The site on the TldD/PmbA family protein from Hyphomicrobiales poses a mixed chemical problem. Much of it is small and greasy, built from alanines and leucines on helices and a proline in a loop, so it offers wide but shallow apolar contact. Set into that surface are a few charges, two arginines and an aspartate, which lose water when a binder covers them and need a polar or oppositely charged partner in return. The binder was an antibody Fv, with its heavy chain written HC and its light chain LC. All structures and all effects on binding described here were computed by a structure prediction model; none was measured.

Target sequence: MDADRIVALVTAAGIELTDRRRSAKGDGWSLSFSNGTTVEVGDDGSARIAGKGARAVATLLDLPAASRGT

Starting Fv, HC then LC: VH: EVQLVESGGGVVQPGGSLRLSCAASGFTLKDYSMHWVRQAPGKGLEWVSVIYSLTGSIYYADSVKGRFSISRDDSKNSLYLQMNSLRTEDTALYYCAKRLGPISLSEVRANNGMGVWGQGTTVTVSS VL: QSVLTQPPSASGTPGQRVTISCSGSSSNIGDDFVNWYQQLPGTAPKLLIYSDNKRPSGVPDRFSGSKSGTSASLAISGLQSEDEADYYCAAFDDNDELVFGGGTKLTVL

Predicted complex (target, then binder):
């Protein structure tokens, strides 16, 4: 899963991208969406979903939302 | 044609074991999250387990945790449910179901539901 | 007991509008999309509504879904005899587990 695909899938459901920037470590992207969800997607294809609406975005991406940060 | 065919059901005593199979055709099973859902006679649907396609993460309903194990074999394009320590309340028709995946934008309309189901295989746990 | 609460039965006459409720919590319906499944007698379930209010191809527009807070509703307008079936709501919970409602048997009088 890459950043472009995540944006396409989430925005097709009517949830808008509000910010996209390179991650603080430089190894991926930080995506922010209008429902309060953030997605940290690594260049390796890993994804981490957090924030308000994370369960709904996880459902759209077919990912477990329980992958929240430990 | 996309199909799911469950097999391996039968009659077993309490405490016994059974392995259910779900053979997929018309699609590559590992590309989609797969679920087991059961329905006791005259009762409603009860979710049993999922294996997520992208992460391989596995989750179970509380009623089956520690007794049931979901797995898949990519070379056989098949999903399995190993059921151990069976109880009479596990008696049900067991379905496998495919989540419609986010693989293409044309599929997004149904991407968060179980859009393909098998006809089920019956498990009876009785003395 | 079902985590998502549905009335066990509903009824209507042909041509009428019927609604079926689904009551959950912030840990499921409040945080996730709601799906609805139709199960005709003796058949496997069929996806009827996804993403709260969207219809898969082949589902008539007389079926509609809505969600408010922690509750969801399925509406069937122009009720027909072939709508006689069991209806289930579903959503994921905060533990990444799918939960179903207890089901509603719809009778067309």
């Amino acid at each position: 899963m890459d950043a472009d695909r995540i944006v396409a899938l989430v925005t097709a459901a009517g949830i808008e991208l509000t910010d996209r920037r390179r991650s603080a470590k430089g190894d991926g992207w930080s995506l922010s969406f209008s429902n309060g969800t953030t997605v940290e997607v690594g260049d390796d294809g890993s994804a981490r979903i957090a924030g308000k609406g994370a369960r709904a975005v996880a459902t759209l991406l077919d990912l477990p939302a329980a992958s929240r940060g430990t | 044609e996309v199909q799911l065919v469950e097999s391996g059901g039968g009659v077993v005593q309490p405490g016994g074991s059974l392995r259910l199979s779900c053979a997929a055709s018309g699609f590559t099973l590992k590309d989609y999250s797969m679920h087991w859902v059961r329905q006791a006679p005259g009762k409603g649907l009860e979710w049993v387990s999922v294996i997520y396609s992208l992460t391989g993460s596995i989750y179970y309903a509380d009623s089956v945790k520690g007794r049931f194990s979901i797995s898949r074999d990519d070379s056989k394009n098949s999903l399995y449910l190993q059921m151990n320590s069976l109880r009479t309340e596990d008696t049900a028709l067991y379905y496998c179901a495919k989540r419609l995946g986010p693989i293409s934008l044309s599929e997004v309309r149904a991407n968060n539901g179980m859009g393909v189901w098998g006809q089920g295989t019956t498990v009876t746990v009785s003395s | 007991q079902s985590v998502l609460t549905q009335p066990p039965s509903a009824s209507g006459t042909p041509g009428q509008r019927v609604t079926i409720s689904c009551s959950g919590s912030s840990s499921n319906i409040g945080d996730d999309f709601v799906n609805w499944y139709q199960q005709l007698p003796g058949t496997a379930p069929k996806l009827l509504i996804y993403s709260d209010n969207k219809r898969p191809s082949g589902v008539p527009d007389r079926f509609s879904g809505s969600k408010s807070g922690t509750s969801a509703s399925l509406a069937i307008s122009g009720l027909q005899s072939e709508d006689e079936a069991d209806y289930y709501c579903a959503a994921f919970d905060d533990n990444d587990e799918l939960v179903f409602g207890g089901g509603t048997k719809l009778t067309v009088l």

Residues are counted straight along each chain, not by an antibody numbering scheme. In the starting model, HC R99 formed a salt bridge with target D62, and LC D96 formed one with target R55. HC Y52 lay against D62, L63 and P64 of the target, while LC F33 covered A56, T59 and L60.

The first trial combined HC S33H + V108T + N112Y with LC D96I. In the parent sequence, HC S33 hydrogen-bonded to target D62, V108 touched L9 and N112 touched T59. LC D96 held R55 in a salt bridge, hydrogen-bonded to the backbone of A65 and A66, and also touched P64. The combination was predicted to be severely damaging, and the parent sequence stayed. The model was too unsure of the new complex for its contacts to be read. Loss of the negative charge facing R55 may have contributed, but four mutations changed together and none can be blamed alone.

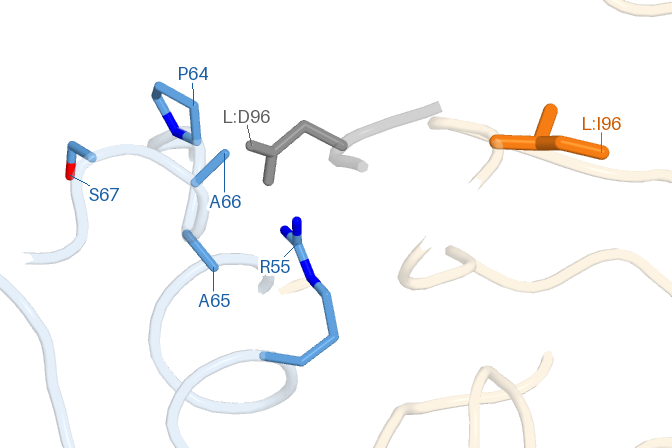
LC D96I laid onto the earlier design's pose, with the old side chain gray, the new one orange, and target R55, P64, A65, A66 and S67 blue. The close-ups each come from a single predicted structure, whose polar contacts are dashed; the text follows the consensus of the predictions, so the two can differ.

The next trial was HC L105F, at a CDR-H3 position where leucine rested on target A8. The mutation was predicted to be neutral, so it was not carried forward. F105 still covered A8 and also reached D4. Both side chains are apolar, and a small alanine probably gives the larger ring little extra to hold.

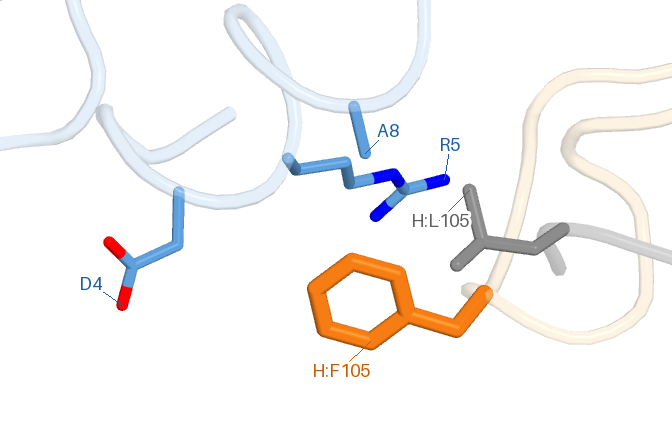
HC L105F, with the old binder laid onto the new pose and target D4, R5 and A8 drawn.

HC L105I tested a branched side chain at the same place, again starting from the leucine on A8. This too was tolerated, with no clear change, and the parent sequence stayed. I105 touched R5 as well as A8, which suggests that the shape of an apolar side chain matters little here.

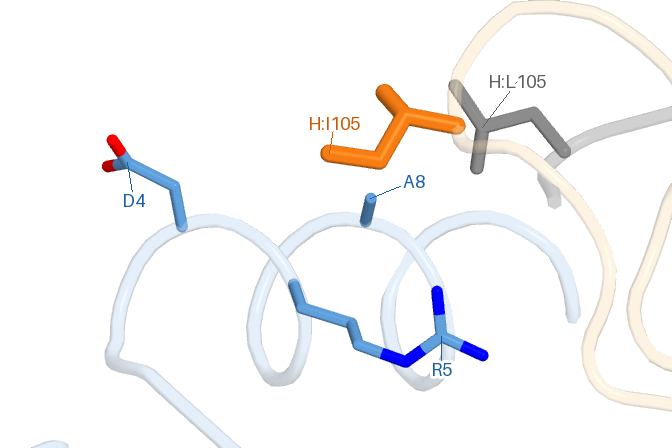
HC L105I, with the old binder laid onto the new pose and target D4, R5 and A8 drawn.

HC S33H was then tried alone, replacing the small CDR-H1 serine that hydrogen-bonded to target D62. The calculation strongly disfavored it, and serine was kept. No dependable new contacts could be read. Histidine can also form hydrogen bonds, so its much greater size is the likelier problem.

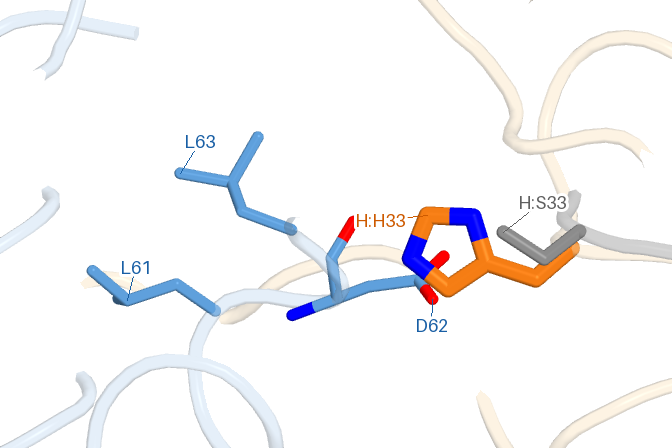
HC S33H laid onto the earlier design's pose, with target L61, D62 and L63 drawn.

LC D96F replaced the CDR-L3 aspartate that paired with target R55 and hydrogen-bonded to the backbone of A65 and A66. By itself, this mutation was predicted to be highly deleterious, so D96 remained. The new pose was again too uncertain to interpret. Phenylalanine has no charge to offer R55, which probably explains much of the loss.

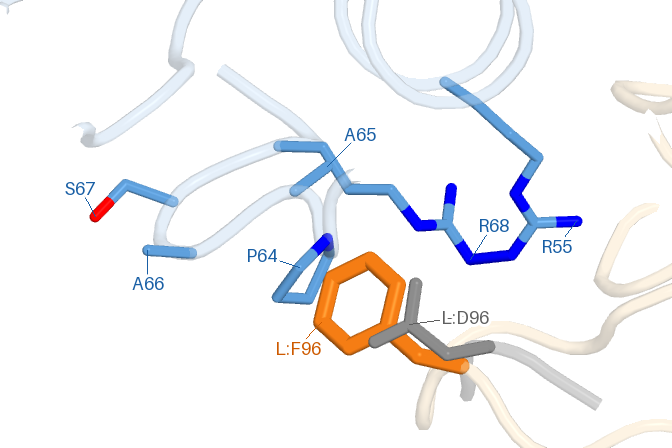
LC D96F, with target R55, P64, A65, A66, S67 and R68 drawn.

LC F92L changed an aromatic CDR-L3 residue lying against target R55. It was predicted to be neutral, and F92 stayed in the parent sequence. L92 made only slight contact with R55 and T59. LC D96 lost its salt bridge to R55, but LC D94 formed one instead, and the backbone of LC D93 hydrogen-bonded to R55. This exchange of one acid for another may have offset the weaker contact at 92.

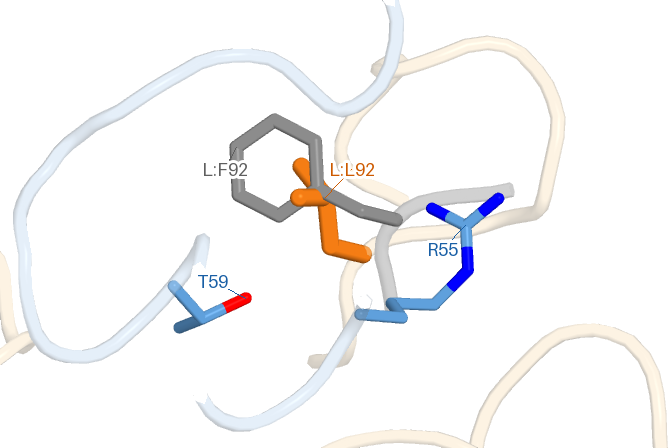
LC F92L, with target R55 and T59 drawn.

The following trial joined HC S33T + Y52H with LC D31N + D96I. Besides the S33 and D96 contacts already described, it altered HC Y52, which covered D62, L63 and P64, and LC D31, which touched R55 and shared a backbone hydrogen bond with A56. The set was predicted to be severely damaging, and none of it was kept. No trustworthy contacts emerged. Removing the acid at LC 96 is again a plausible contributor, though the separate effects of S33T, Y52H and D31N remain unknown.

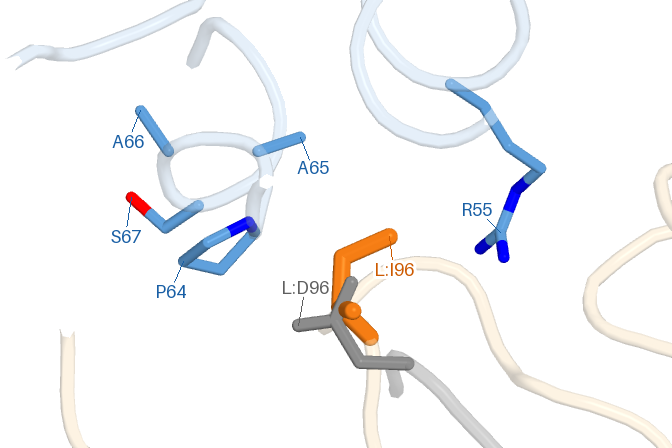
LC D96I, with target R55, P64, A65, A66 and S67 drawn.

HC T55D concerned a CDR-H2 threonine that only grazed target L63 and P64. The calculation neither favored nor disfavored the aspartate, and T55 was retained. D55 rested more fully on P64, and small contacts appeared elsewhere: HC L105 with R5, HC V108 with A8 and LC D32 with T59. The new charge had no basic partner among its contacts, which may be why it brought no clear gain.

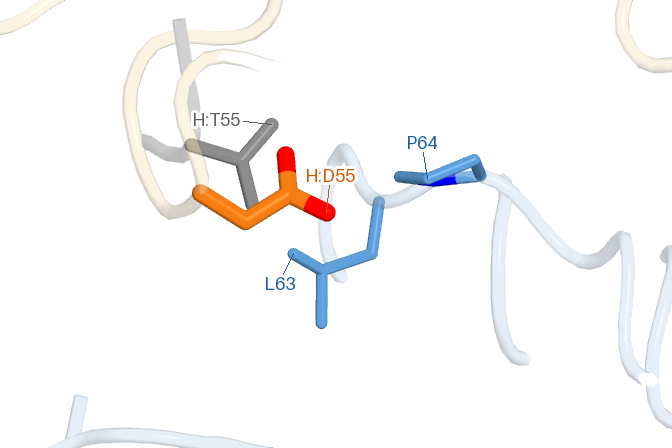
HC T55D, with target L63 and P64 drawn.

LC D94F replaced an acid that made slight contact with target A66. It was tolerated without a clear effect, and D94 stayed. F94 made no lasting contact with the target, in keeping with a position that contributed little in this pose.

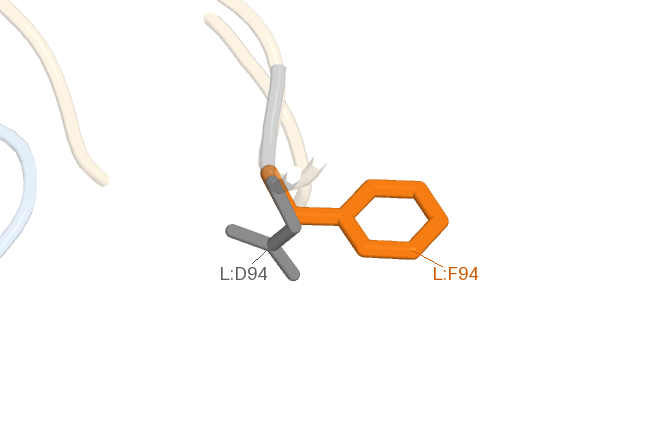
LC D94F, with no target residue close enough to be drawn.

HC S57D came next, at a CDR-H2 serine that just brushed target P64. This mutation was predicted to be beneficial and was carried into the parent sequence. D57 lay against P64, while LC D96 gave up its contact with A66. The longer side chain probably reaches the proline better, but no salt bridge appeared to account for the gain.

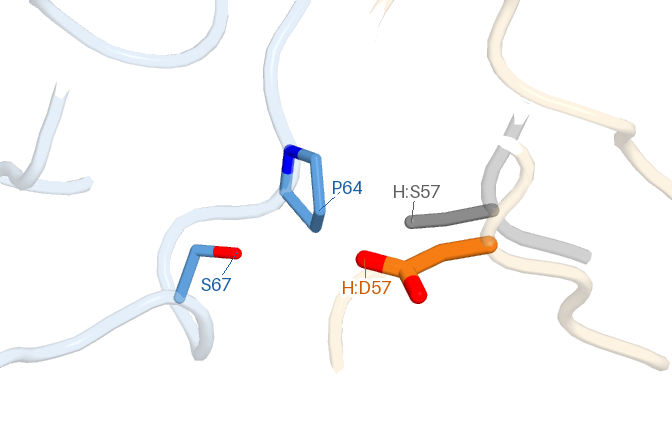
HC S57D, with target P64 and S67 drawn.

With D57 in place, HC P102S altered a CDR-H3 proline that now made only marginal contact with target R5. The calculation favored serine, and S102 joined the parent sequence. S102 itself still only skimmed R5. The gains lay elsewhere: HC S53 hydrogen-bonded to D62, HC I103 touched M1, and the backbone of HC E107 hydrogen-bonded to R5. Proline restricts the backbone, so its removal may have let the loop settle differently.

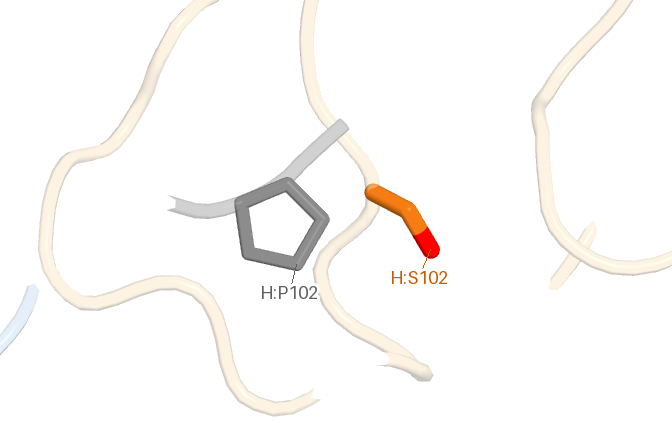
HC P102S, with the old binder laid onto the new pose and no target residue close enough to be drawn.

LC F92I returned to the aromatic residue against target R55. It was predicted to be deleterious, and F92 was kept. I92 had slight contact with R55 and T59, and LC D96 lost its contact with A65. Isoleucine lacks the flat ring that can lie against arginine. Leucine lacks it too, but in that earlier trial new contacts from neighboring acids appeared, and none were seen here.

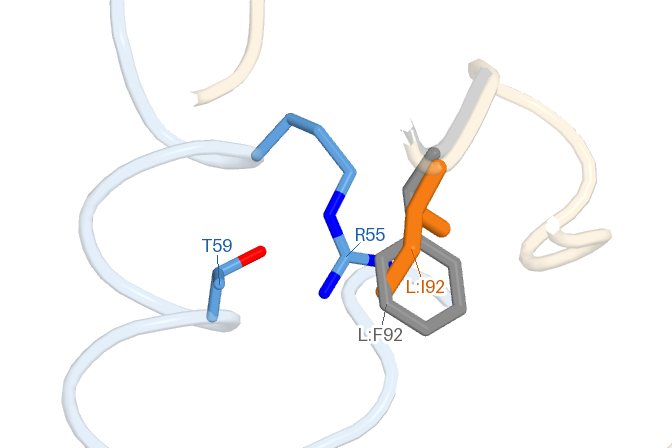
LC F92I, with target R55 and T59 drawn.

HC A110P changed a CDR-H3 alanine touching target L60. Its predicted effect was neutral, so the parent sequence kept alanine. P110 touched L9 instead, and trading one leucine contact for another fits the lack of change.

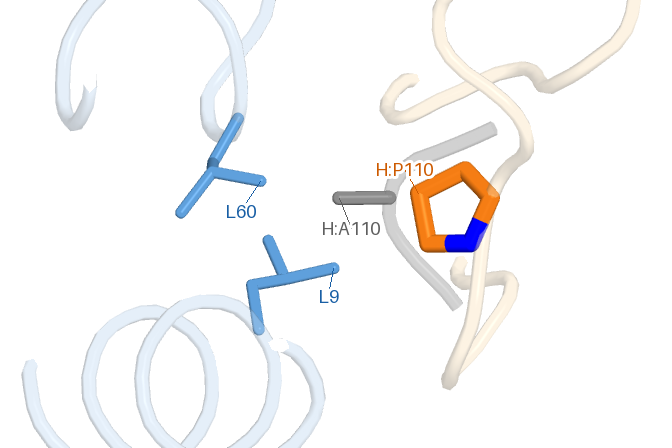
HC A110P, with target L9 and L60 drawn.

The next trial combined HC L105R + A110P with LC F33L + D96E. L105 no longer had a lasting target contact, A110 touched L60, and LC F33 covered A56, T59 and L60. LC D96 kept its salt bridge to R55, its contacts with P64 and A65, and its hydrogen bond to the A65 backbone. Together the four were predicted to be advantageous, and all entered the parent sequence. E96 preserved every one of those LC D96 contacts, as expected when the negative charge is retained. The backbone of R105 hydrogen-bonded to R5, P110 touched A12, and L33 still covered A56 and L60. A110P had been neutral alone, but the shares of the other three were not separated.

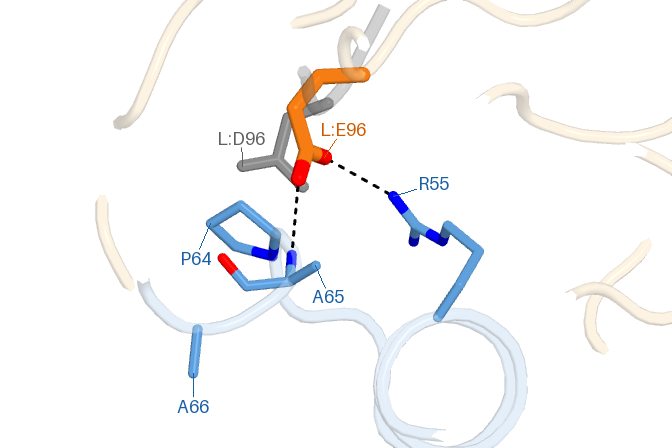
LC D96E, with target R55, P64, A65 and A66 drawn.

HC Y52W enlarged the CDR-H2 aromatic lying on target D62, L63 and P64. It was predicted to be damaging, and tyrosine stayed. W52 touched the same three residues, but HC I103 lost its backbone hydrogen bond to R5. The contacts at 52 do not explain the result; the bulkier ring may have disturbed its surroundings.

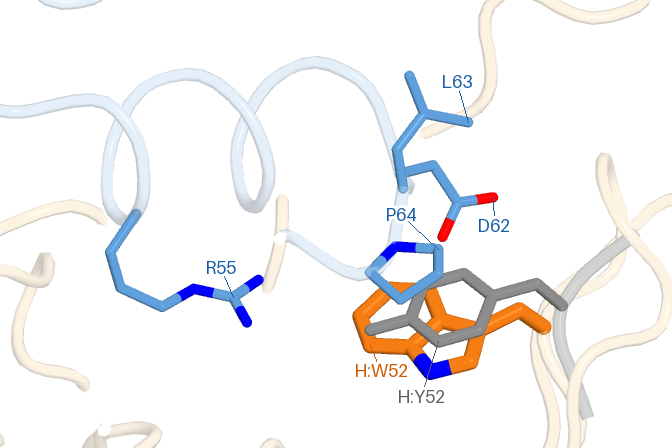
HC Y52W, with target R55, D62, L63 and P64 drawn.

The best design was therefore the parent sequence carrying HC S57D + P102S + L105R + A110P and LC F33L + D96E. It was predicted to be far better than the starting Fv, with moderate confidence in its modelled interface.

Final Fv, HC then LC: VH: EVQLVESGGGVVQPGGSLRLSCAASGFTLKDYSMHWVRQAPGKGLEWVSVIYSLTGDIYYADSVKGRFSISRDDSKNSLYLQMNSLRTEDTALYYCAKRLGSISRSEVRPNNGMGVWGQGTTVTVSS VL: QSVLTQPPSASGTPGQRVTISCSGSSSNIGDDLVNWYQQLPGTAPKLLIYSDNKRPSGVPDRFSGSKSGTSASLAISGLQSEDEADYYCAAFDDNEELVFGGGTKLTVL

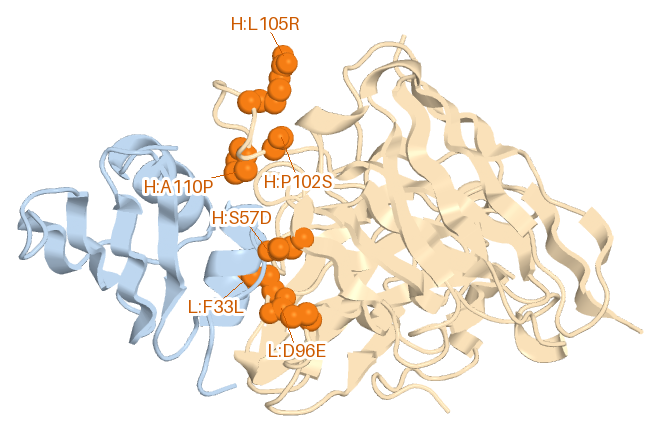
The whole final complex, with the target pale blue, the binder pale orange, and the side chains that differ from the start shown as orange spheres.

For this target, the predictions favor an acid at LC 96 to face R55. Aspartate served, glutamate kept its contacts within a favorable combination, and phenylalanine alone was strongly disfavored; isoleucine appeared only in failing combinations. They also favor a small serine at HC 33 beside D62, where histidine should be avoided; threonine was never tested alone. HC R99 supplied the matching positive charge for D62 in the starting and final models, but was never varied. At HC 52, tyrosine is preferred to tryptophan over D62, L63 and P64. An aromatic at LC 92 is the safer choice against R55, since isoleucine was worse and leucine merely neutral. Aspartate at HC 57 and serine rather than proline at HC 102 were each favored, although the second seemed to act through the loop around it. HC 105 accepted several apolar side chains, and arginine there was seen only in a combination. HC 55 and LC 94 gave little return for the changes tried. Overall, the predictions favor keeping the charge partners of R55 and D62 first, then fitting modest side chains to the shallow apolar surface between them.